# Fitting a helical minibinder to a pseudouridine synthase

A phenylalanine on a helix of the target, a pseudouridine synthase from Tissierellia, lies against two helices of an 82-residue minibinder. Beside it are a histidine and a proline, with arginines and lysines farther out.

Target sequence: MRINKFIANSGYCSRRNADLLLEQGKVFVNGKLATKGIDISENDEVLVEGKKIKLEEAKKYYLLNKPIGYSSTAKAQFQEKIVLDLIDSKERIYPVGRLDKDSFGLLLLTNDGDLAFRLTHPSHNVEKEYIVKVDKTLKESDLKKLSSGIMLEGKITRKARFEMLDFKSNIVKVFLKEGRNRQIRKMFKTLDYNVISLERIAFGKIKLGKLKVGNYRELSKEEIEYLRSL

Starting binder: MSDLSVEEKLELLLEIFEELEKSEDFEDDDEFDSIFEMAYTAYYIVKNDDENAEELLKEVIEQIEANEEIYEAKKEEIEELK

Backbone model:
Amino acid sequence: MRINKFIANSGYCSRRNADLLLEQGKVFVNGKLATKGIDISENDEVLVEGKKIKLEEAKKYYLLNKPIGYSSTAKAQFQEKIVLDLIDSKERIYPVGRLDKDSFGLLLLTNDGDLAFRLTHPSHNVEKEYIVKVDKTLKESDLKKLSSGIMLEGKITRKARFEMLDFKSNIVKVFLKEGRNRQIRKMFKTLDYNVISLERIAFGKIKLGKLKVGNYRELSKEEIEYLRSL
Amino acid sequence: MSDLSVEEKLELLLEIFEELEKSEDFEDDDEFDSIFEMAYTAYYIVKNDDENAEELLKEVIEQIEANEEIYEAKKEEIEELK
């Protein structure tokens, strides 16, 4: 394995930054100054800026029940709470997609770049499930209007499926392929409902289940295989 | 001045998206949000492992260019990152 790839695969820095560190004479292999483009094996001792590094080869896949008030972005520079603070992982993981700061529920995190990029590509179209609580009892006629499609900012919305969880309740399950919870808020607003809470509970076949808010778990092999089939 | 790294270019793209997200022009825009998610994910991939970094940046820029509203809003900044 090339030394710059090894440094990047250890989670220390990017391959580009590894090349810079090599040029600056800050990388040592087996006690000797390393040069750009050398090959190393797993038995070699690599020090970068005085730190011993090793391959970060284990792929990790987490399901987080994201609490309200945590940002899905990587930028913590604005004193924001970020979702990465909730997961105790040795691996450098990142969120797959985003949930709004004022939304909660299912968020995937991984260090599997190919999977993460595919799942966030605009051409991706996996159905998501949400639990929506509104500010007043939902009329069945209003759910029918939402299901058949409504005009939203000059466009007819993609059809969503709605399932009332209890008769005369203000809680409804929403099935949406677009992957946007802000559109859910806007859809209800057009019929004079305000969304009080919005929780993502499924990403395709991946279910939030009994995982409590703020907690996380690893995905099963079956869940990972399902995501890779998408 | 030397060329920006792919990581630096993606960081600048995320700053552009954050600015645009605050404007009324892109409020509740599904396509904007999808491209922003993709750019955000590309940034984290490159930050952790820049294998195929140039390819990831190219794909993000292609999606931006396909959306005239985003592209025309920040044309000069986007072209400097190509």

All structures and binding effects described here are computed rather than measured. Each mutant is made from, and compared with, the baseline, the best binder so far.

## 1. D28N and L56Y

Together, D28N and L56Y are predicted to stabilize the complex. The binder's loop residue D28 forms a salt bridge with target K186 but sits near the like charge of target E153. Neutral N28 hydrogen-bonds to both. On helix 3, Y56 keeps leucine's contact with the target phenylalanine, F117, and adds a hydrogen bond to target D114. Relief of repulsion and the added bond may both help, and the pair enters the baseline.

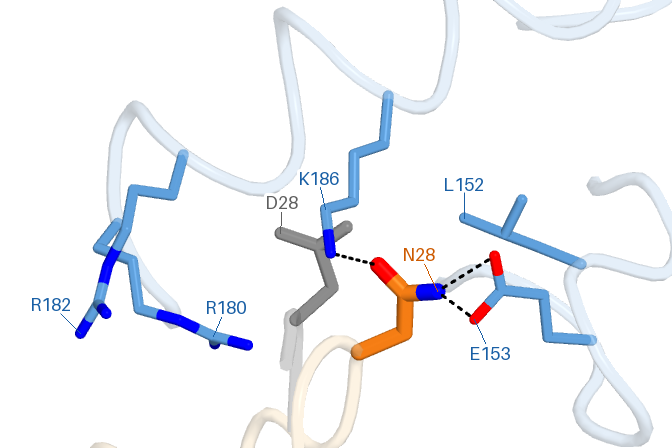
D28N near target E153 and K186, with the old side chain gray, the new one orange and target residues blue. In every panel, a dashed line is a polar contact in that particular model; the description keeps to bonds found in a majority of the models.

## 2. Y40F

With Y40F, predicted affinity stays about where it was. Without its hydroxyl, this helix 2 ring rests against target R98 instead of T73. Elsewhere, binder D49 gains a salt bridge to target K54, while binder Y44 loses a hydrogen bond to the backbone of target K75. These exchanges may roughly cancel, and the baseline keeps Y40.

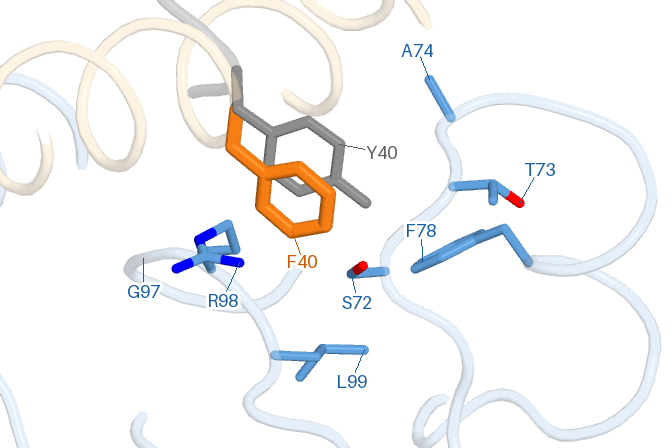
Y40F among target T73, A74 and R98.

## 3. D30H and A42L

The modelled interaction suffers with D30H and A42L, both on helix 2. D30 has a salt bridge to target R158 and a hydrogen bond to target Q183, whereas histidine turns to target E178 and G179. L42 touches target F117, as alanine does. The lost charge pair or the added bulk could be responsible, and neither mutation is kept.

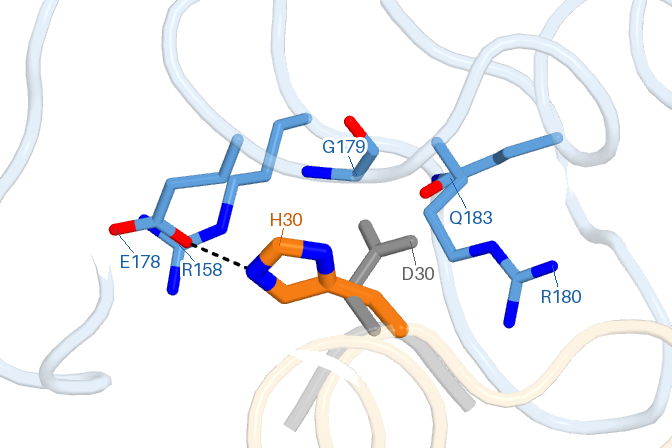
D30H near target R158, E178, G179 and Q183.

## 4. E21Q and V60A

E21Q and V60A are predicted to destabilize the complex greatly. On helix 1, E21 pairs with target R98 and R182, while uncharged glutamine finds no lasting partner. On helix 3, shortening V60 removes a glancing contact with target F117. The lost salt bridges seem the likelier cause, though the pair does not isolate them. The baseline stands.

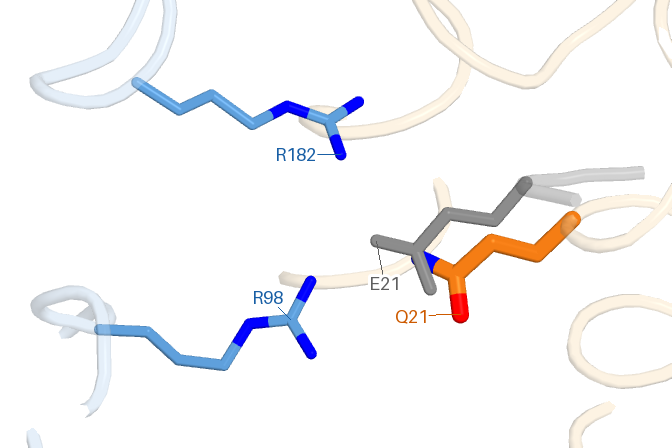
E21Q beside target R98 and R182.

## 5. N48Y

With N48Y, computed affinity falls. N48, at the end of helix 2, lies against target R92, and tyrosine reaches target Y94 as well. The contacts do not explain the decline, and asparagine stays.

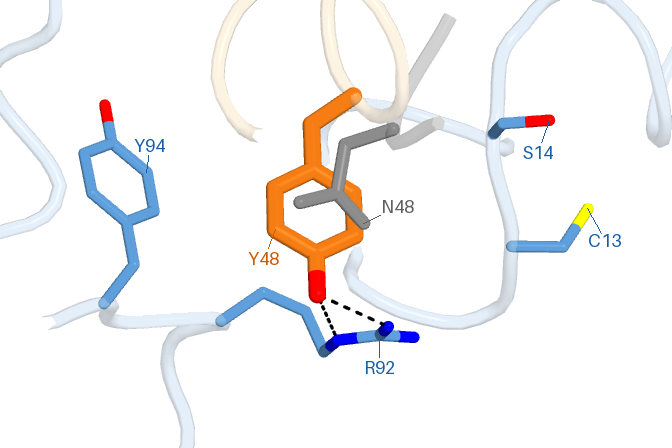
N48Y beside target R92 and Y94.

## 6. D33V and I45L

The predicted interaction suffers badly with D33V and I45L, and the mutant cannot be placed reliably on the target. In the baseline's helix 2, D33 forms a salt bridge with target R182, and I45 nestles among target Y94, G113 and F117. Valine removes a charge and leucine moves a branch point, so either electrostatics or shape could be at fault. Both are discarded.

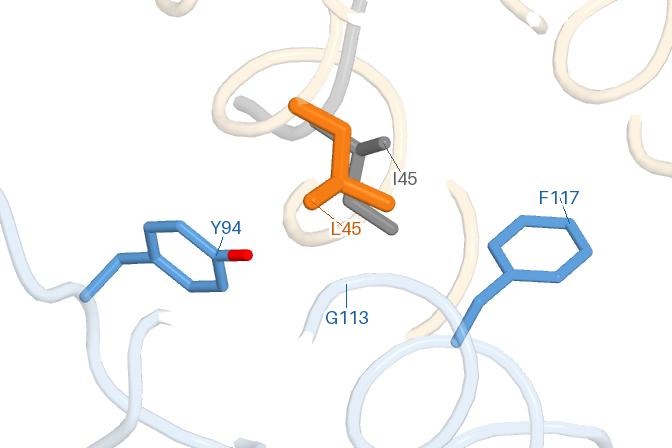
I45L among target Y94, G113 and F117.

## 7. A42R and N48H

A42R and N48H are expected to destabilize the complex severely. No dependable binding arrangement emerges, leaving only the old contacts as a guide: A42 meets target F117, and N48 meets target R92. A long, charged arginine plausibly fits poorly where a methyl group sits, but the histidine may also contribute. Neither is retained.

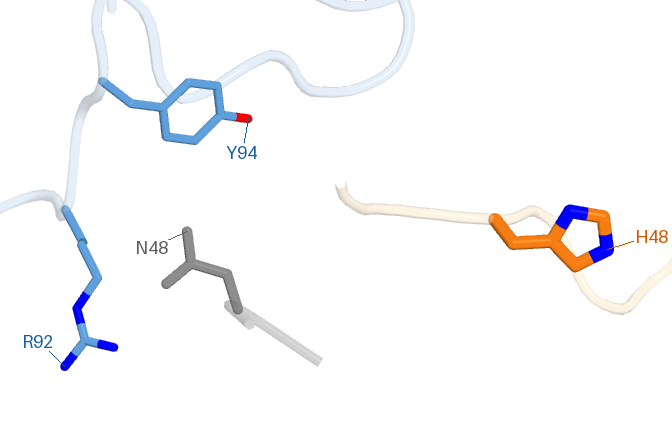
N48H near target R92 and Y94, with the mutant laid onto the earlier design's pose.

## 8. F36I

With F36I, modelled affinity is essentially unchanged. F36 on helix 2 leans on target R98, which isoleucine only grazes. The aromatic contact appears dispensable, or is offset by shifts such as binder Y44 meeting target P95. The baseline remains as it is.

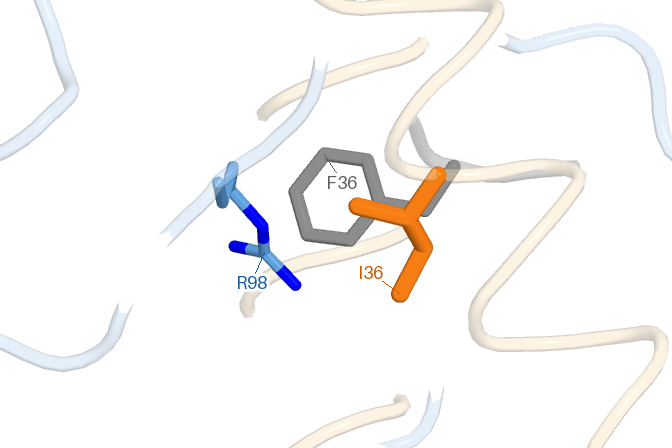
F36I beside target R98.

## 9. E27Y and S34F

The computed interaction suffers greatly with E27Y and S34F. Loop residue 27 trades its salt bridge to target K186 for a backbone hydrogen bond and packing around target L152, E153 and K186. On helix 2, S34 touches target P122, and phenylalanine extends to target R158, E178 and G179 too. Covering charged groups with rings may cost more than the extra packing returns. The pair is dropped.

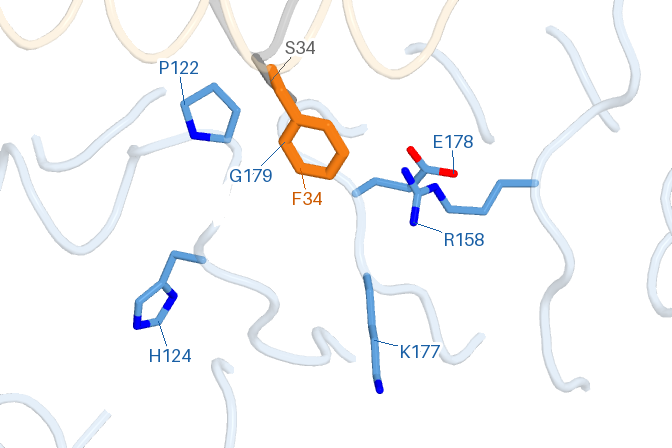
S34F near target P122, R158, E178 and G179.

## 10. M38Y

M38Y is predicted to stabilize the complex. Methionine on helix 2 lies against target F117, H121 and P122, and tyrosine keeps these partners while adding target T120. Binder I35 and V60 also settle against target P122 and F117, respectively, although binder E59 lets go of target H121. A broad, rigid side chain probably suits this ring-lined surface better than a flexible one. Y38 joins the baseline.

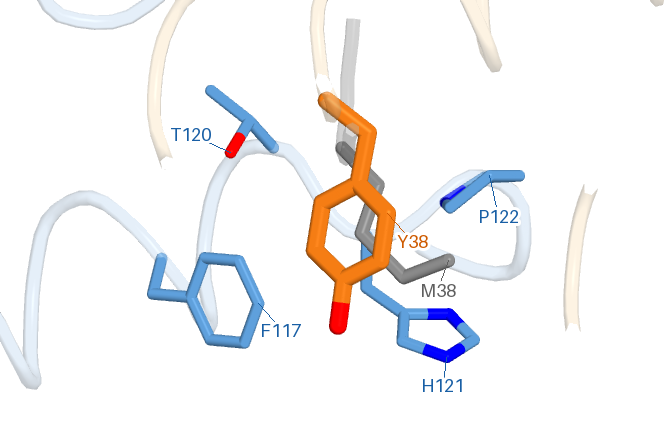
M38Y among target F117, T120, H121 and P122.

## 11. E27R and Y38S

With E27R and Y38S, predicted affinity falls steeply, and the binder's placement becomes uncertain. Serine is too small to replace tyrosine's packing from target F117 to P122. Arginine reverses the charge of a loop residue whose backbone hydrogen-bonds to target R182. Lost packing and new repulsion are both plausible causes, and the baseline keeps E27 and Y38.

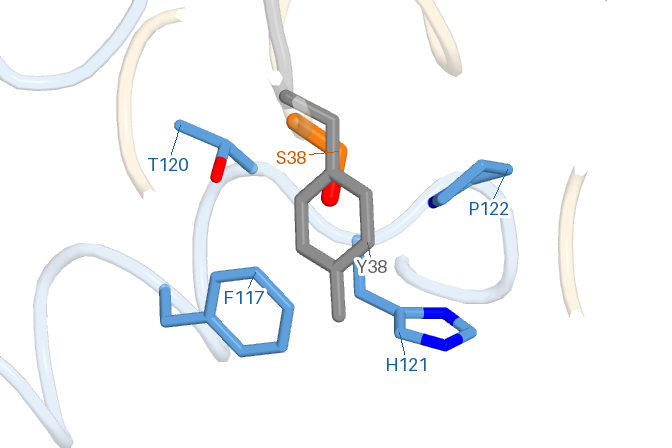
Y38S among target F117, T120, H121 and P122.

## 12. D49P and V60L

The modelled interaction suffers heavily with D49P and V60L. Proline gives up the loop's salt bridge to target K54, though it still touches that lysine and makes a backbone hydrogen bond to it. Leucine, despite its size, loses valine's contact with target F117. Either loss, or a stiffened loop, might explain the result. Neither mutation is carried forward.

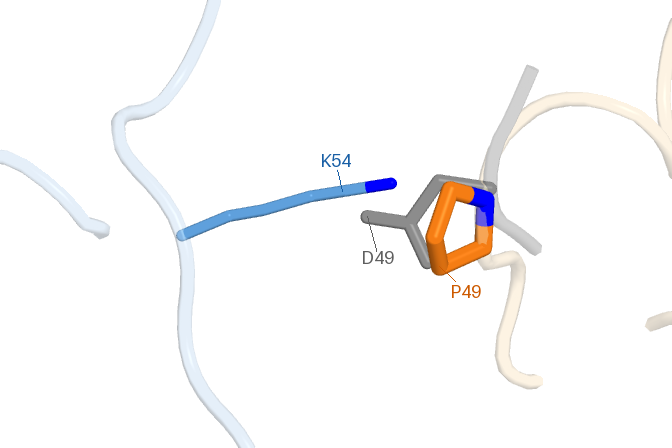
D49P beside target K54.

## 13. N48Y and D49P

Combining N48Y and D49P strongly destabilizes the predicted complex. In the present baseline, N48 touches target R92 and Y94, but Y48 retains only R92. P49 loses the salt bridge to target K54, and binder K47 approaches the like charge of target R92. Binder T41 and Y44 also lose hydrogen bonds, suggesting a disturbance that spreads along helix 2. The pair is rejected.

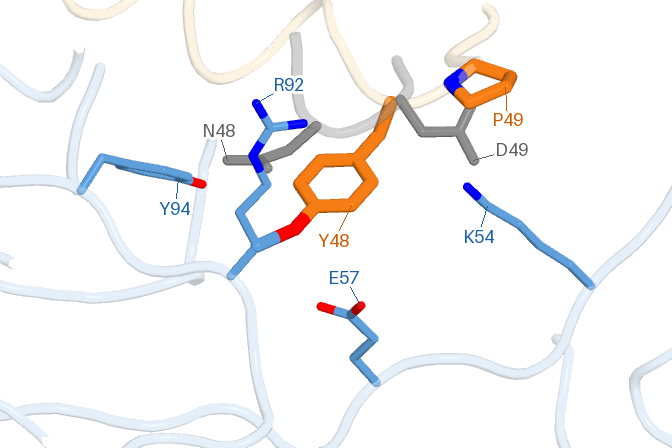
N48Y and D49P near target K54, R92 and Y94.

## 14. F36M and E51I

With F36M and E51I, computed affinity rises. Methionine only brushes target R98, loosening phenylalanine's contact. Loop residue E51 has no steady partner, while isoleucine lightly touches target K52, I53 and K54. Binder N28 and Y44 gain hydrogen bonds to target K186 and T73, respectively. The faint direct contacts explain little, so the benefit may be indirect. Both mutations enter the baseline.

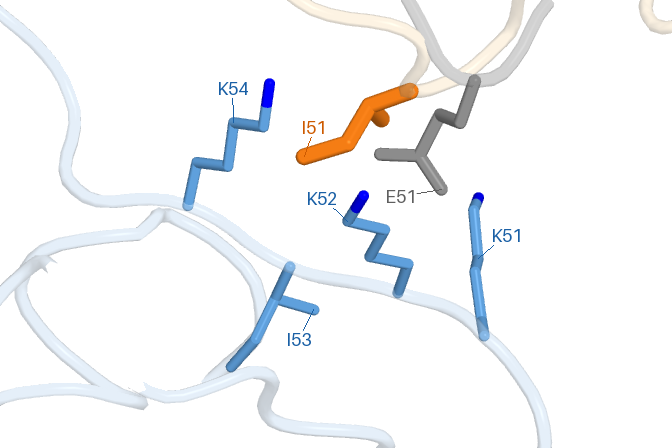
E51I near target K52, I53 and K54.

## 15. Y44G

The predicted interaction suffers with Y44G. This helix 2 tyrosine hydrogen-bonds to target T73 and the A74 backbone, and packs against target A74, Y94 and P95. Glycine keeps only traces of that packing, and binder T41 loses its hydrogen bond to target T120. The missing ring probably accounts for the decline, perhaps alongside a less stable helix. Y44 stays.

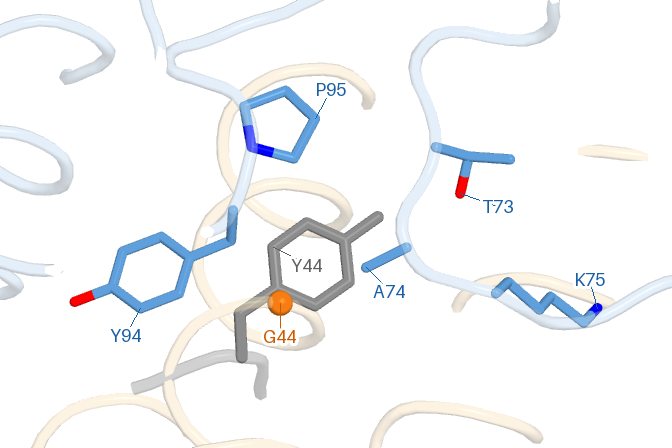
Y44G among target T73, A74, Y94 and P95.

## What the target wants from a binder

The best design is mutant 14, which carries D28N, F36M, M38Y, E51I and L56Y and is predicted to bind far better than the starting binder.

Final binder: MSDLSVEEKLELLLEIFEELEKSEDFENDDEFDSIMEYAYTAYYIVKNDDINAEEYLKEVIEQIEANEEIYEAKKEEIEELK

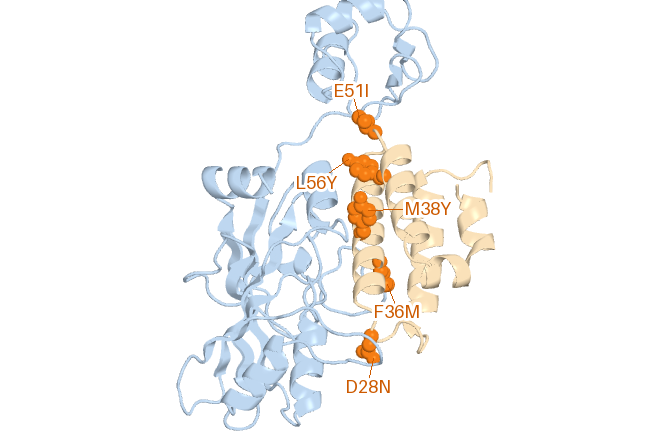
The final complex, with the target pale blue, the binder pale orange and side chains that differ from the start as orange spheres.

The predictions favor a hydrophobic cluster around target F117, built from binder Y38, A42, I45, Y56 and V60, with binder T41 hydrogen-bonding to target T120. Single mutations support tyrosine at 38 and 44 most directly, whereas positions 36 and 40 tolerate the hydrophobic replacements tried.

Around this core, the models favor neutral, polar N28 between opposite target charges, a hydrogen-bonding ring at 56, and retained acids at binder 21, 30, 33 and 49, although that evidence comes from paired mutations. They disfavor tyrosine at 48 and glycine at 44. Less certainly, they also argue against bulk at 34 or 42, serine at 38, proline at 49, and reshaping I45 or V60.